User: The target is ribosome-binding factor A from the Terrabacteria group.

Target sequence: MAYGKAHLEAQLKRALAEEIQALEDPRLFLLTVEAVRLSKDGSVLSVYVEAFREEEGALRALSRAERRLVAALARRVRMRRLPRLEFLPWRASPA

Starting antibody Fv, numbered sequentially along each chain: VH: EVKLVESGGGLVQPGGSLKLSCATSGFTFSNHHMYWVRQNSEKRLEWVAFISKRGDKIFYADIVKGRFTISRDNAKNTLYLQMSRLKSEDTAMYYCTRVRLLEVTPTNYVSVITDWGQGTLVTVSA VL: DIQMTQTTSSLSASLGDRVTISCRASQDVSNLLNWYQQKPDGTVKLLIFYASTLHSGVPSRFSGSGSGTDYSLTISNLEQEDIATYFCQQFYSESMTFGGGTKLEIL

Co-folded model of the target and the binder:
């Protein structure tokens, strides 16, 4: 299979959205994962989100859950290495 | 100019049905979550239904669950509320409302209901 | 559901007065608290969001304060156009709720 970056990012996006919902954190209510971008060396996954309630509280809650979310991704998606996660507002994403 | 124009209200007997519409203009409809909110004769405001900008997440107030269906047609910039098995307590002015993401600080944005239509009156009476 | 209480249902004041409208939540709503103005013709407008942030185009004589469970809307230098009913609304929980409203009459 041609292991396209876009296919991997789509898999990561879907998996991450489901694992975030599974946290059942009130600050993440209606939060959506709009896009993910994996760095060239696979060390960083930039996760662009749109918070519903309060952006700062949502981003903080996601950052505190990073280790749990990385572990969940590793169980669901095959990757060369485990990235760290960087949570960013979708409004700030590159075009 | 942002416009939210509700229609479809009227007088209906208990057990009847109505379909409300909200025609929108002046903004990109598909970028906004929407609510229906109603105001009863005692002037109490309560939410009725929520639909996400893509239409993939929908919530209802418990009192209308199973009887009302919210939907949207992003190609027509229109929000809908199908109401069935209407009861006297459903008598209210029904407002179409738009959610925006507003800046509190450069690093903190919050969702807020910012725009309300004029409302359409639904009266459920024997 | 989070109950929002506006204990004063009706309020009378004179032009130029300062009034304060109170809103109490049954639990902490973490400043996710908005204020709306409903004019006698039914028109509803956002005044204040996030407890104290003034919405664009709203006169500076309107201000919001509070935190936790206790919030207030203050209107200084009352004008005739301020005749309206004022509602607080929490947006903290999945089921948002509104206060019962405070009707302001100017005389």
């Amino acid at each position: 299979m041609a292991y396209g970056k876009a296919h991997l990012e789509a898999q990561l996006k879907r998996a991450l959205a489901e694992e975030i919902q599974a946290l059942e954190d009130p600050r993440l209510f209606l939060l959506t994962v709009e896009a993910v971008r994996l760095s060239k060396d696979g060390s960083v996954l930039s996760v662009y989100v749109e918070a519903f309630r309060e952006e700062e509280g949502a981003l903080r809650a996601l950052s505190r859950a990073e280790r749990r979310l990385v572990a969940a991704l590793a169980r669901r998606v095959r990757m060369r290495r485990l990235p760290r996660l960087e949570f960013l507002p979708w409004r700030a994403s590159p075009a | 100019e942002v416009k939210l124009v509700e229609s479809g209200g009227g007088l209906v007997q208990p057990g009847g049905s109505l379909k409300l519409s909200c025609a929108t203009s002046g903004f990109t409809f598909s970028n906004h979550h929407m609510y229906w909110v109603r105001q009863n004769s005692e002037k109490r405001l309560e939410w009725v239904a929520f639909i996400s900008k893509r239409g993939d997440k929908i919530f209802y107030a418990d009192i209308v669950k199973g009887r009302f269906t919210i939907s949207r047609d992003n190609a027509k910039n229109t929000l809908y509320l199908q109401m069935s098995r209407l009861k006297s307590e459903d008598t209210a002015m029904y407002y179409c409302t738009r959610v925006r993401l507003l800046e509190v600080t450069p690093t903190n944005y919050v969702s807020v209901i910012t725009d309300w239509g004029q409302g359409t009156l639904v009266t459920v009476s024997a | 559901d989070i109950q929002m209480t506006q204990t004063t249902s009706s309020l009378s004041a004179s032009l130029g007065d300062r009034v304060t409208i109170s809103c109490r939540a049954s639990q902490d709503v973490s400043n996710l608290l908005n204020w709306y103005q409903q004019k006698p013709d039914g028109t509803v407008k956002l005044l204040i969001f996030y407890a104290s942030t003034l919405h664009s185009g709203v006169p500076s004589r309107f201000s919001g304060s509070g935190s936790g469970t206790d919030y207030s809307l203050t209107i200084s230098n009352l004008e005739q156009e301020d005749i309206a009913t004022y509602f607080c609304q929490q947006f903290y929980s999945e089921s948002m709720t509104f206060g019962g409203g405070t009707k302001l009459e100017i005389l």

Reply: All structures and binding effects discussed here are computed, not measured.

User: What does heavy-chain Thr107Arg with light-chain Ser93Thr do?

Reply: Thr107 hydrogen-bonds to target Glu56, and the Ser93 backbone to target Arg53. The step is predicted to weaken binding. Arg107 only grazes target Glu55 and Glu56, and Thr93 keeps no stable contact, so either lost bond may be responsible. The starting design remains the parent.

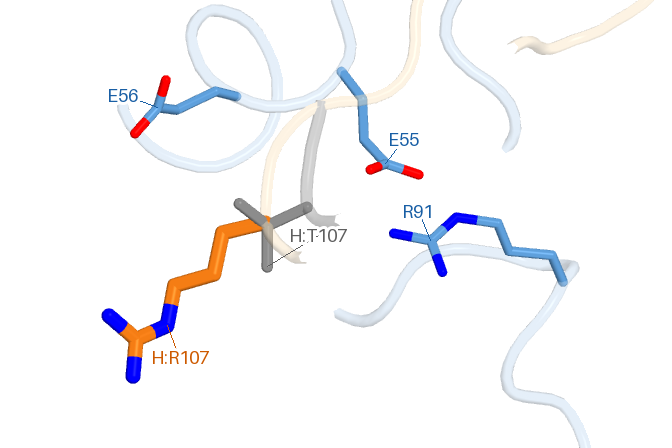
Heavy-chain Thr107Arg near target Glu55, Glu56 and Arg91, with the old side chain gray, the new one orange and target residues blue. Only one of the repeated predictions is pictured each time, with dashes for its possible hydrogen bonds; the text goes by what most predictions agree on, which may be fewer bonds.

User: What about heavy-chain Arg54Tyr/Ser111Ala?

Reply: Arg54 forms a salt bridge with target Glu34, while Ser111 lies against target Phe52 and bonds twice to its backbone. The modelled interaction gets weaker. Tyr54 reaches Glu34 with only a neutral hydrogen bond, and Ala111 bonds to the target Arg53 backbone instead. Losing the charge or the serine hydroxyl could explain it.

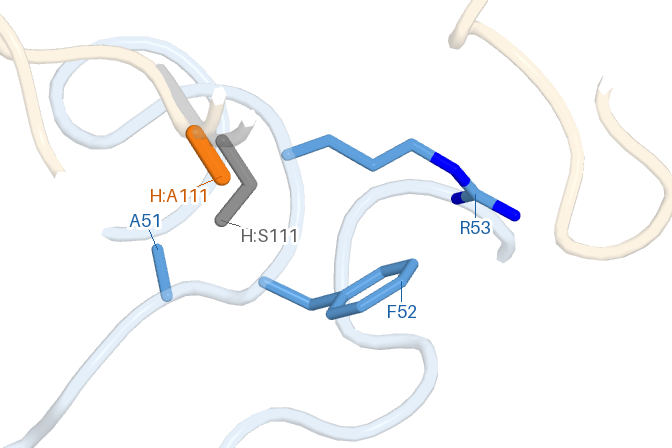
Heavy-chain Ser111Ala beside target Ala51, Phe52 and Arg53.

User: And heavy-chain Asn108Ser/Tyr109Trp?

Reply: Asn108 hydrogen-bonds to target Glu54 and the backbone of Glu55 and Glu56. Tyr109 pairs backbones with target Glu55 and touches target Arg91. This is predicted to be very harmful. No reliable binding arrangement emerges, so the cause is uncertain, though serine may be too short to replace asparagine's network.

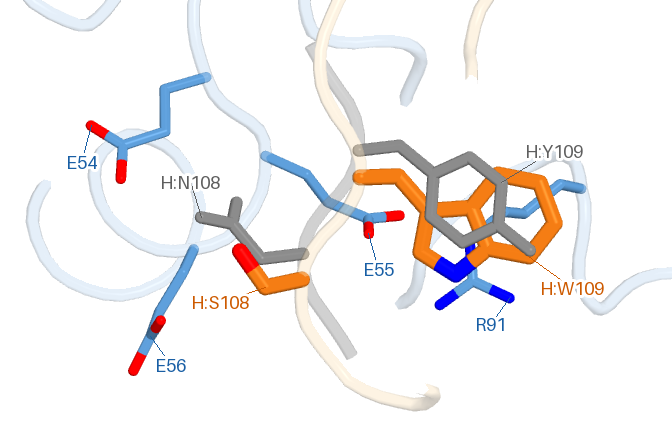
Heavy-chain Asn108Ser/Tyr109Trp with target Glu54, Glu55, Glu56 and Arg91.

User: How does heavy-chain Ser111Arg with light-chain Phe91Lys fare?

Reply: Both original residues rest against target Phe52, and Ser111 also bonds to its backbone. Predicted binding weakens sharply. Both replacements still touch Phe52, and Arg111 gains a salt bridge to target Glu50 and a bond to the Ala51 backbone. These may not compensate for the lost Phe52 hydrogen bonds.

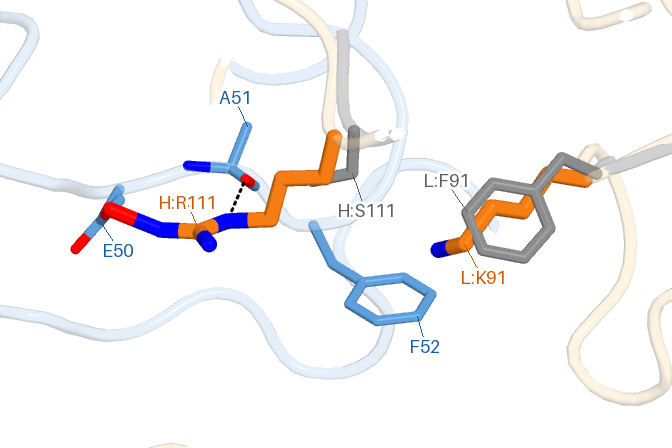
Heavy-chain Ser111Arg and light-chain Phe91Lys near target Glu50, Ala51 and Phe52.

User: What happens with light-chain Phe91Arg/Glu94Arg?

Reply: Phe91 contacts target Phe52, and Glu94 contacts target Phe29. The pair is predicted to strengthen binding and becomes the parent. The arginines keep those partners, and light-chain Tyr92 now leans on target Arg53. Arginine can lie favorably against aromatic rings, and positive charge may suit this glutamate-rich surface, but neither mutation is tested alone.

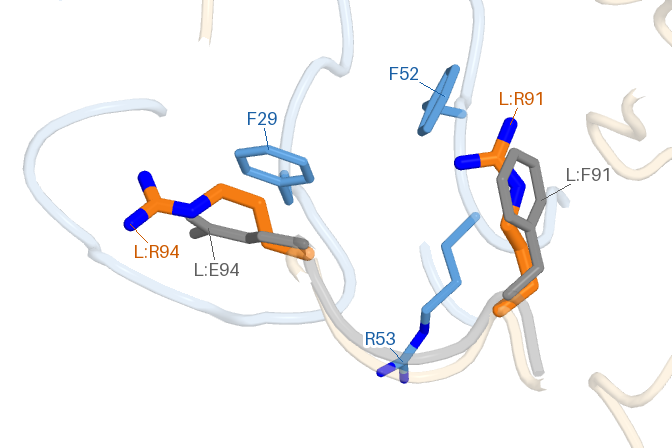
Light-chain Phe91Arg/Glu94Arg with target Phe29, Phe52 and Arg53.

User: From that parent, what about heavy-chain Phe50Tyr/Tyr109Asp?

Reply: Phe50 sits against target Leu30 and Phe52, and Tyr109 against target Glu55 and Arg91. The modelled interaction gets much weaker. The variant has no dependable docked position, so contacts cannot explain this, although repulsion between aspartate and Glu55 is plausible.

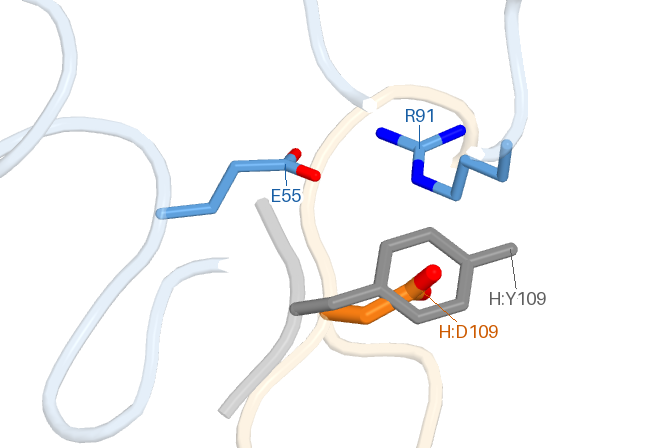
Heavy-chain Tyr109Asp overlaid on the parent's pose, near target Glu55 and Arg91.

User: And heavy-chain Thr105Lys/Thr107Asp?

Reply: Thr105 just brushes target Glu56, while Thr107 hydrogen-bonds to it. The step is predicted to weaken binding greatly. Lys105 gains a salt bridge to Glu56, but Asp107 puts a negative charge beside that same glutamate. Heavy-chain Asn108 and Ser111 each lose a bond to the target backbone, suggesting that repulsion unsettles the loop.

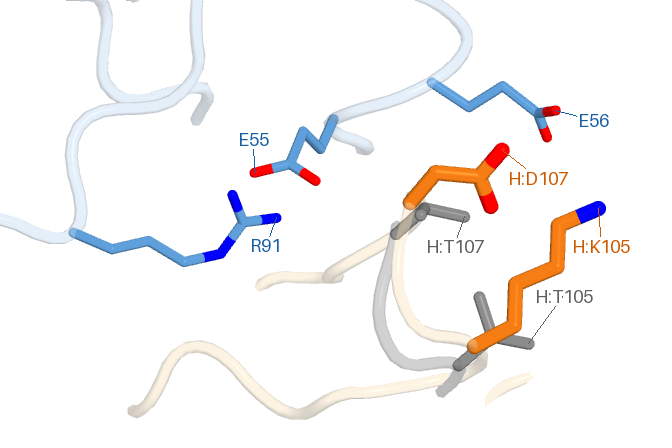
Heavy-chain Thr105Lys/Thr107Asp near target Glu55, Glu56 and Arg91.

User: What does heavy-chain Thr105Asp with light-chain Tyr92Leu do?

Reply: Thr105 lies at the edge of target Glu56, and Tyr92 touches target Arg53 and bonds to it through its own backbone. The combination is predicted to be very harmful. Leu92 keeps both contacts, but Asp105 finds no lasting partner and heavy-chain Thr107 loses its Glu56 bond. Negative charge may disturb the loop, though the missing aromatic ring could also matter.

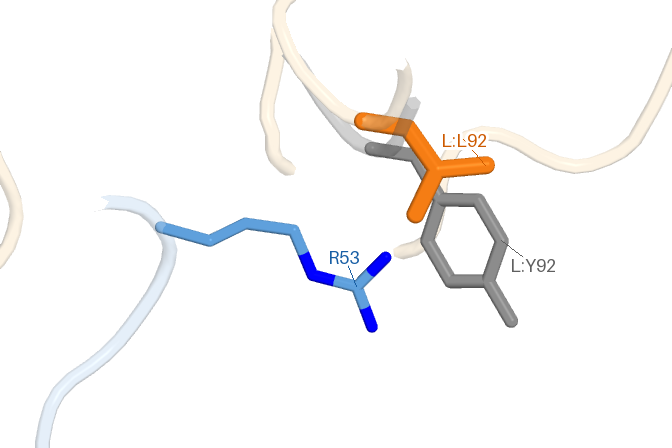
Light-chain Tyr92Leu beside target Arg53.

User: How about heavy-chain Phe50Leu with light-chain Leu32Val?

Reply: Phe50 covers target Leu30 and Phe52, and Leu32 meets target Arg53. Binding is predicted to weaken. The smaller side chains keep their partners, but heavy-chain Ser111 loses its backbone pairing with Phe52, perhaps reflecting a looser fit.

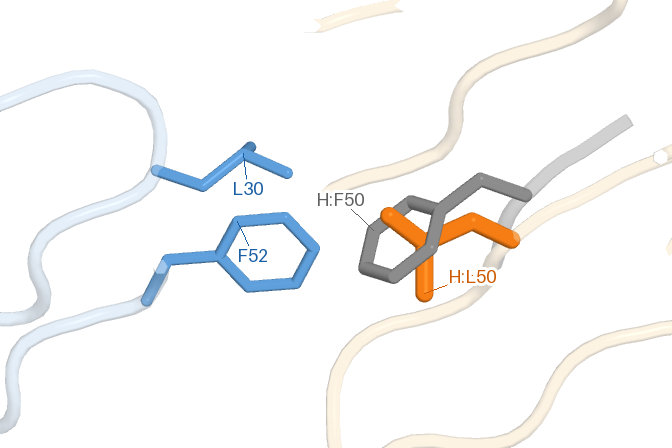
Heavy-chain Phe50Leu against target Leu30 and Phe52.

User: And heavy-chain Ser111Ile with light-chain Leu32Tyr?

Reply: Ser111 grips the target Phe52 backbone, next to where Leu32 touches target Arg53. The modelled interaction becomes far weaker. No trustworthy arrangement is found, leaving the reason open. Isoleucine lacks a hydroxyl, and two bulkier residues may crowd this stretch.

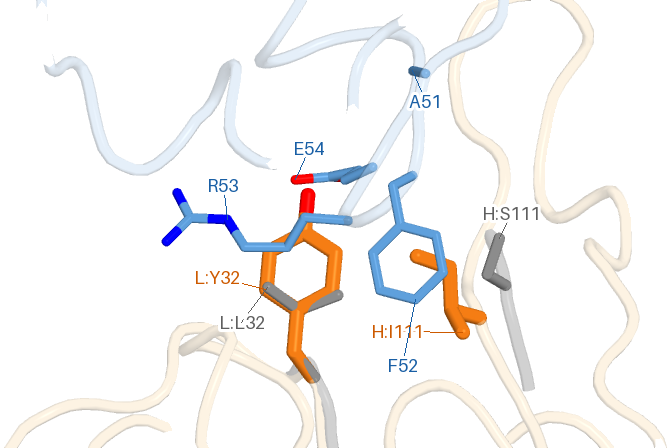
Heavy-chain Ser111Ile and light-chain Leu32Tyr overlaid on the parent's pose, near target Ala51, Phe52, Arg53 and Glu54.

User: What about heavy-chain Phe50Leu/Ser111Thr?

Reply: Both original residues contact target Phe52, with Phe50 also reaching target Leu30. The step is predicted to be harmless but no gain, so the parent stays. Leu50 keeps both contacts and Thr111 bonds to the target backbone at Ala51 and Phe52, though heavy-chain Asn108 loses its bond to target Glu55. A small hydroxyl side chain seems sufficient at 111. Leu50 being tolerated here also casts suspicion on light-chain Leu32Val earlier.

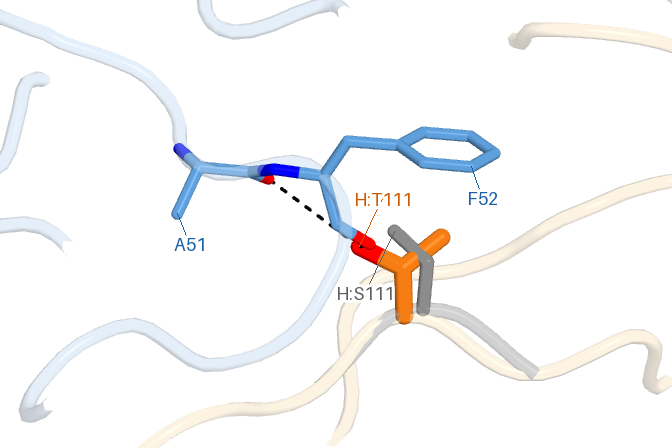
Heavy-chain Ser111Thr beside target Ala51 and Phe52.

User: What happens with light-chain Arg91Asp/Arg94Ser?

Reply: These arginines lie against target Phe52 and Phe29, respectively. Replacing them is predicted to weaken binding severely. Ser94 still touches Phe29, but Asp91 leaves Phe52 for a backbone bond to target Arg53, and light-chain Tyr92 no longer rests against Arg53. Lost packing and lost positive charge are both plausible causes.

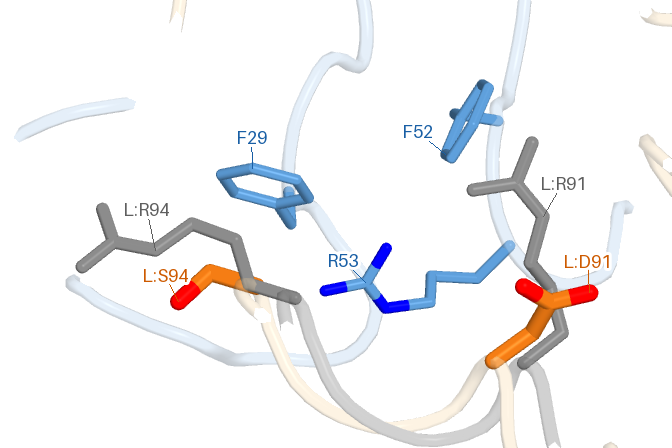
Light-chain Arg91Asp/Arg94Ser with target Phe29, Phe52 and Arg53.

User: How does heavy-chain Phe50Tyr/Ser111Lys fare?

Reply: Phe50 touches target Leu30 and Phe52, and Ser111 holds the Phe52 backbone. The pair is predicted to be harmful. Tyr50 keeps its contacts, while Lys111 trades the Phe52 bonds for a salt bridge to target Glu50 and bonds to Ala51 and Arg53. Despite new contacts nearby, heavy-chain His33 leaves Phe52, and heavy-chain Phe59 leaves target Phe29 and Leu30. The rearrangement seems to cost too much hydrophobic packing.

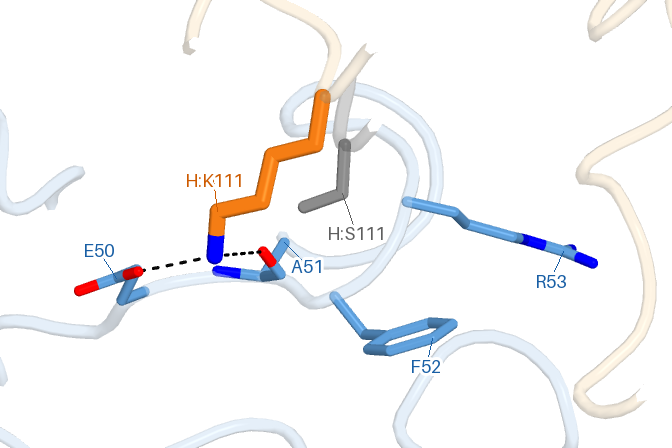
Heavy-chain Ser111Lys near target Glu50, Ala51, Phe52 and Arg53.

User: And heavy-chain Phe50Thr with light-chain Tyr50Phe?

Reply: The phenylalanine contacts target Leu30 and Phe52, and the tyrosine lies against and hydrogen-bonds to target Glu54. Predicted binding is about unchanged, and the parent stays. Thr50 only skims Leu30, and light-chain Phe50 touches Glu54 without the bond. Apparently neither the heavy-chain ring nor the light-chain hydroxyl is essential.

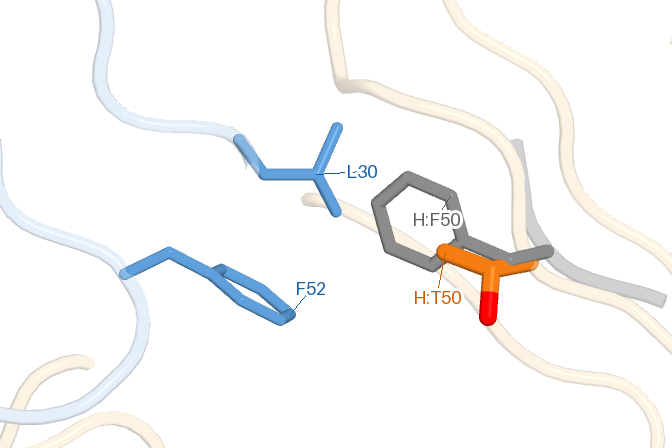
Heavy-chain Phe50Thr near target Leu30 and Phe52.

User: What about heavy-chain Tyr109Gly with light-chain Arg94Glu?

Reply: Tyr109 contacts target Glu55 and Arg91, and Arg94 contacts target Phe29. The modelled interaction gets weaker. Gly109 still bonds to Glu55 through its backbone, and Glu94 still touches Phe29. Glycine's flexibility or the restored negative charge could be responsible.

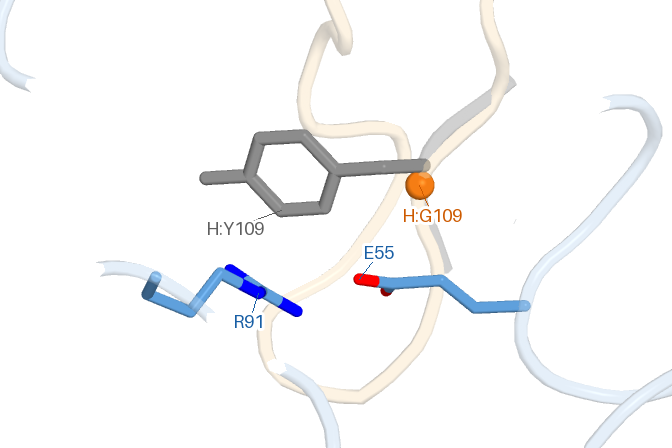
Heavy-chain Tyr109Gly beside target Glu55 and Arg91.

User: What does heavy-chain Thr107Gly/Tyr109Trp do?

Reply: Thr107 bonds to target Glu56, and Tyr109 rests on target Glu55 and Arg91. This is predicted to be highly harmful. Trp109 keeps tyrosine's contacts, but Gly107 loses the Glu56 bond. Heavy-chain Pro106 loses its backbone bond to target Arg91, and heavy-chain Asn108 part of its hold on target Glu54 and Glu55. Added flexibility or tryptophan's bulk may distort the loop.

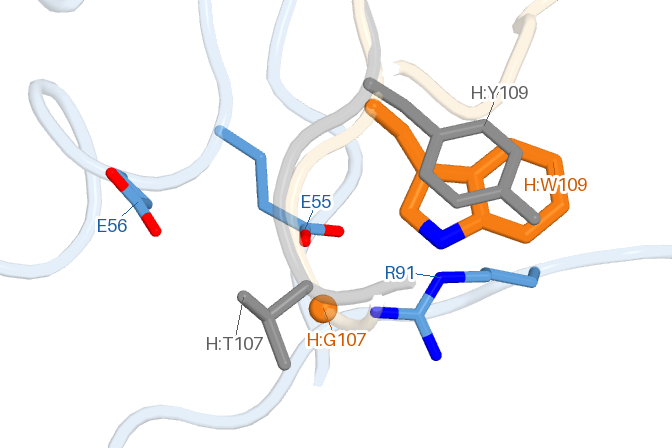
Heavy-chain Thr107Gly/Tyr109Trp near target Glu55, Glu56 and Arg91.

User: How about heavy-chain Leu101Arg/Tyr109Arg?

Reply: Leu101 touches target Glu50, while Tyr109 pairs backbones with target Glu55 and contacts target Arg91. The modelled interaction gets stronger, making this the parent. Arg101 keeps the Glu50 contact and adds a salt bridge to Glu55, and Arg109 preserves the backbone pairing. Both approach the positive target Arg91, but attraction to the glutamates presumably outweighs that repulsion.

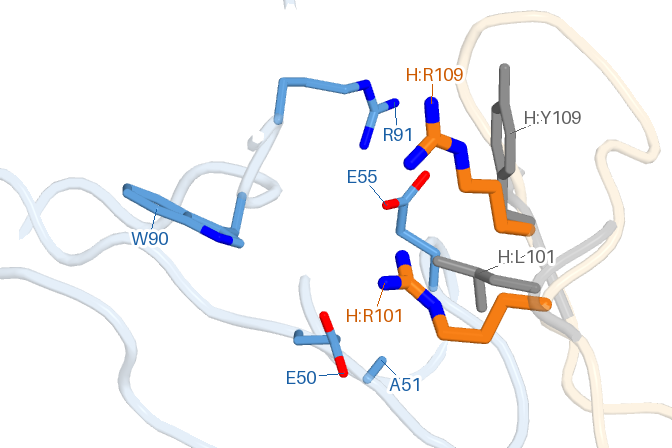
Heavy-chain Leu101Arg/Tyr109Arg with target Glu50, Ala51, Glu55, Trp90 and Arg91.

User: And heavy-chain Arg109Tyr with light-chain Arg91Phe?

Reply: Arg109 pairs backbones with target Glu55 and sits near target Arg91, while light-chain Arg91 rests on target Phe52. These reversions are predicted to weaken binding, so the parent stays. Tyr109 regains its packing and Phe91 still touches Phe52, so the contacts offer little explanation. At least one of these positive charges probably helps.

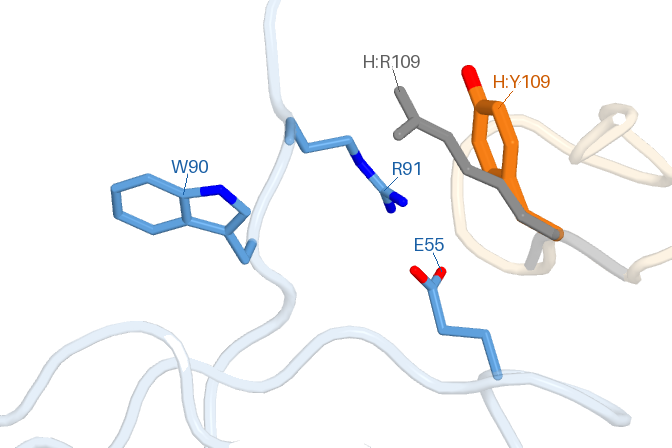
Heavy-chain Arg109Tyr near target Glu55, Trp90 and Arg91.

User: Which design comes out best overall?

Reply: It carries heavy-chain Leu101Arg/Tyr109Arg and light-chain Phe91Arg/Glu94Arg. It is predicted to bind far more strongly than the starting design, with a confidently modelled interface.

Final sequence: VH: EVKLVESGGGLVQPGGSLKLSCATSGFTFSNHHMYWVRQNSEKRLEWVAFISKRGDKIFYADIVKGRFTISRDNAKNTLYLQMSRLKSEDTAMYYCTRVRRLEVTPTNRVSVITDWGQGTLVTVSA VL: DIQMTQTTSSLSASLGDRVTISCRASQDVSNLLNWYQQKPDGTVKLLIFYASTLHSGVPSRFSGSGSGTDYSLTISNLEQEDIATYFCQQRYSRSMTFGGGTKLEIL

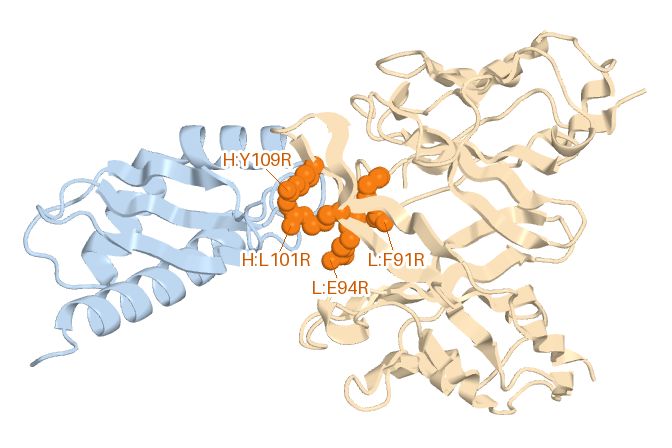
The whole final complex, with the target pale blue, the binder pale orange and side chains that differ from the start as orange spheres.

User: What does this target want from a binder?

Reply: The predictions favor positive charge around target Glu50, Glu54, Glu55 and Glu56, provided the hydrogen bonds to that stretch survive. Heavy-chain Lys53 and Arg101 supply salt bridges. Arginine is also favored at heavy-chain 109 and at light-chain 91 and 94, the latter two against target Phe52 and Phe29. The arginines arrive in pairs, so their individual shares are uncertain.

The heavy-chain loop from 106 to 111 carries most of the hydrogen bonds. The predictions favor keeping Thr107 and Asn108, with serine or threonine at 111. Heavy-chain His33, Lys57 and Phe59 cover target Phe52, Leu30 and Phe29, and light-chain Leu32 and Tyr92 are best kept against target Arg53. Position 50 in both chains appears more forgiving.

The predictions argue against aspartate at heavy-chain 105, 107 or 109 or light-chain 91, glycine at heavy-chain 107 or 109, and tryptophan at 109, though each is seen only alongside another mutation. They also disfavor large residues at heavy-chain 111, even ones that gain a salt bridge.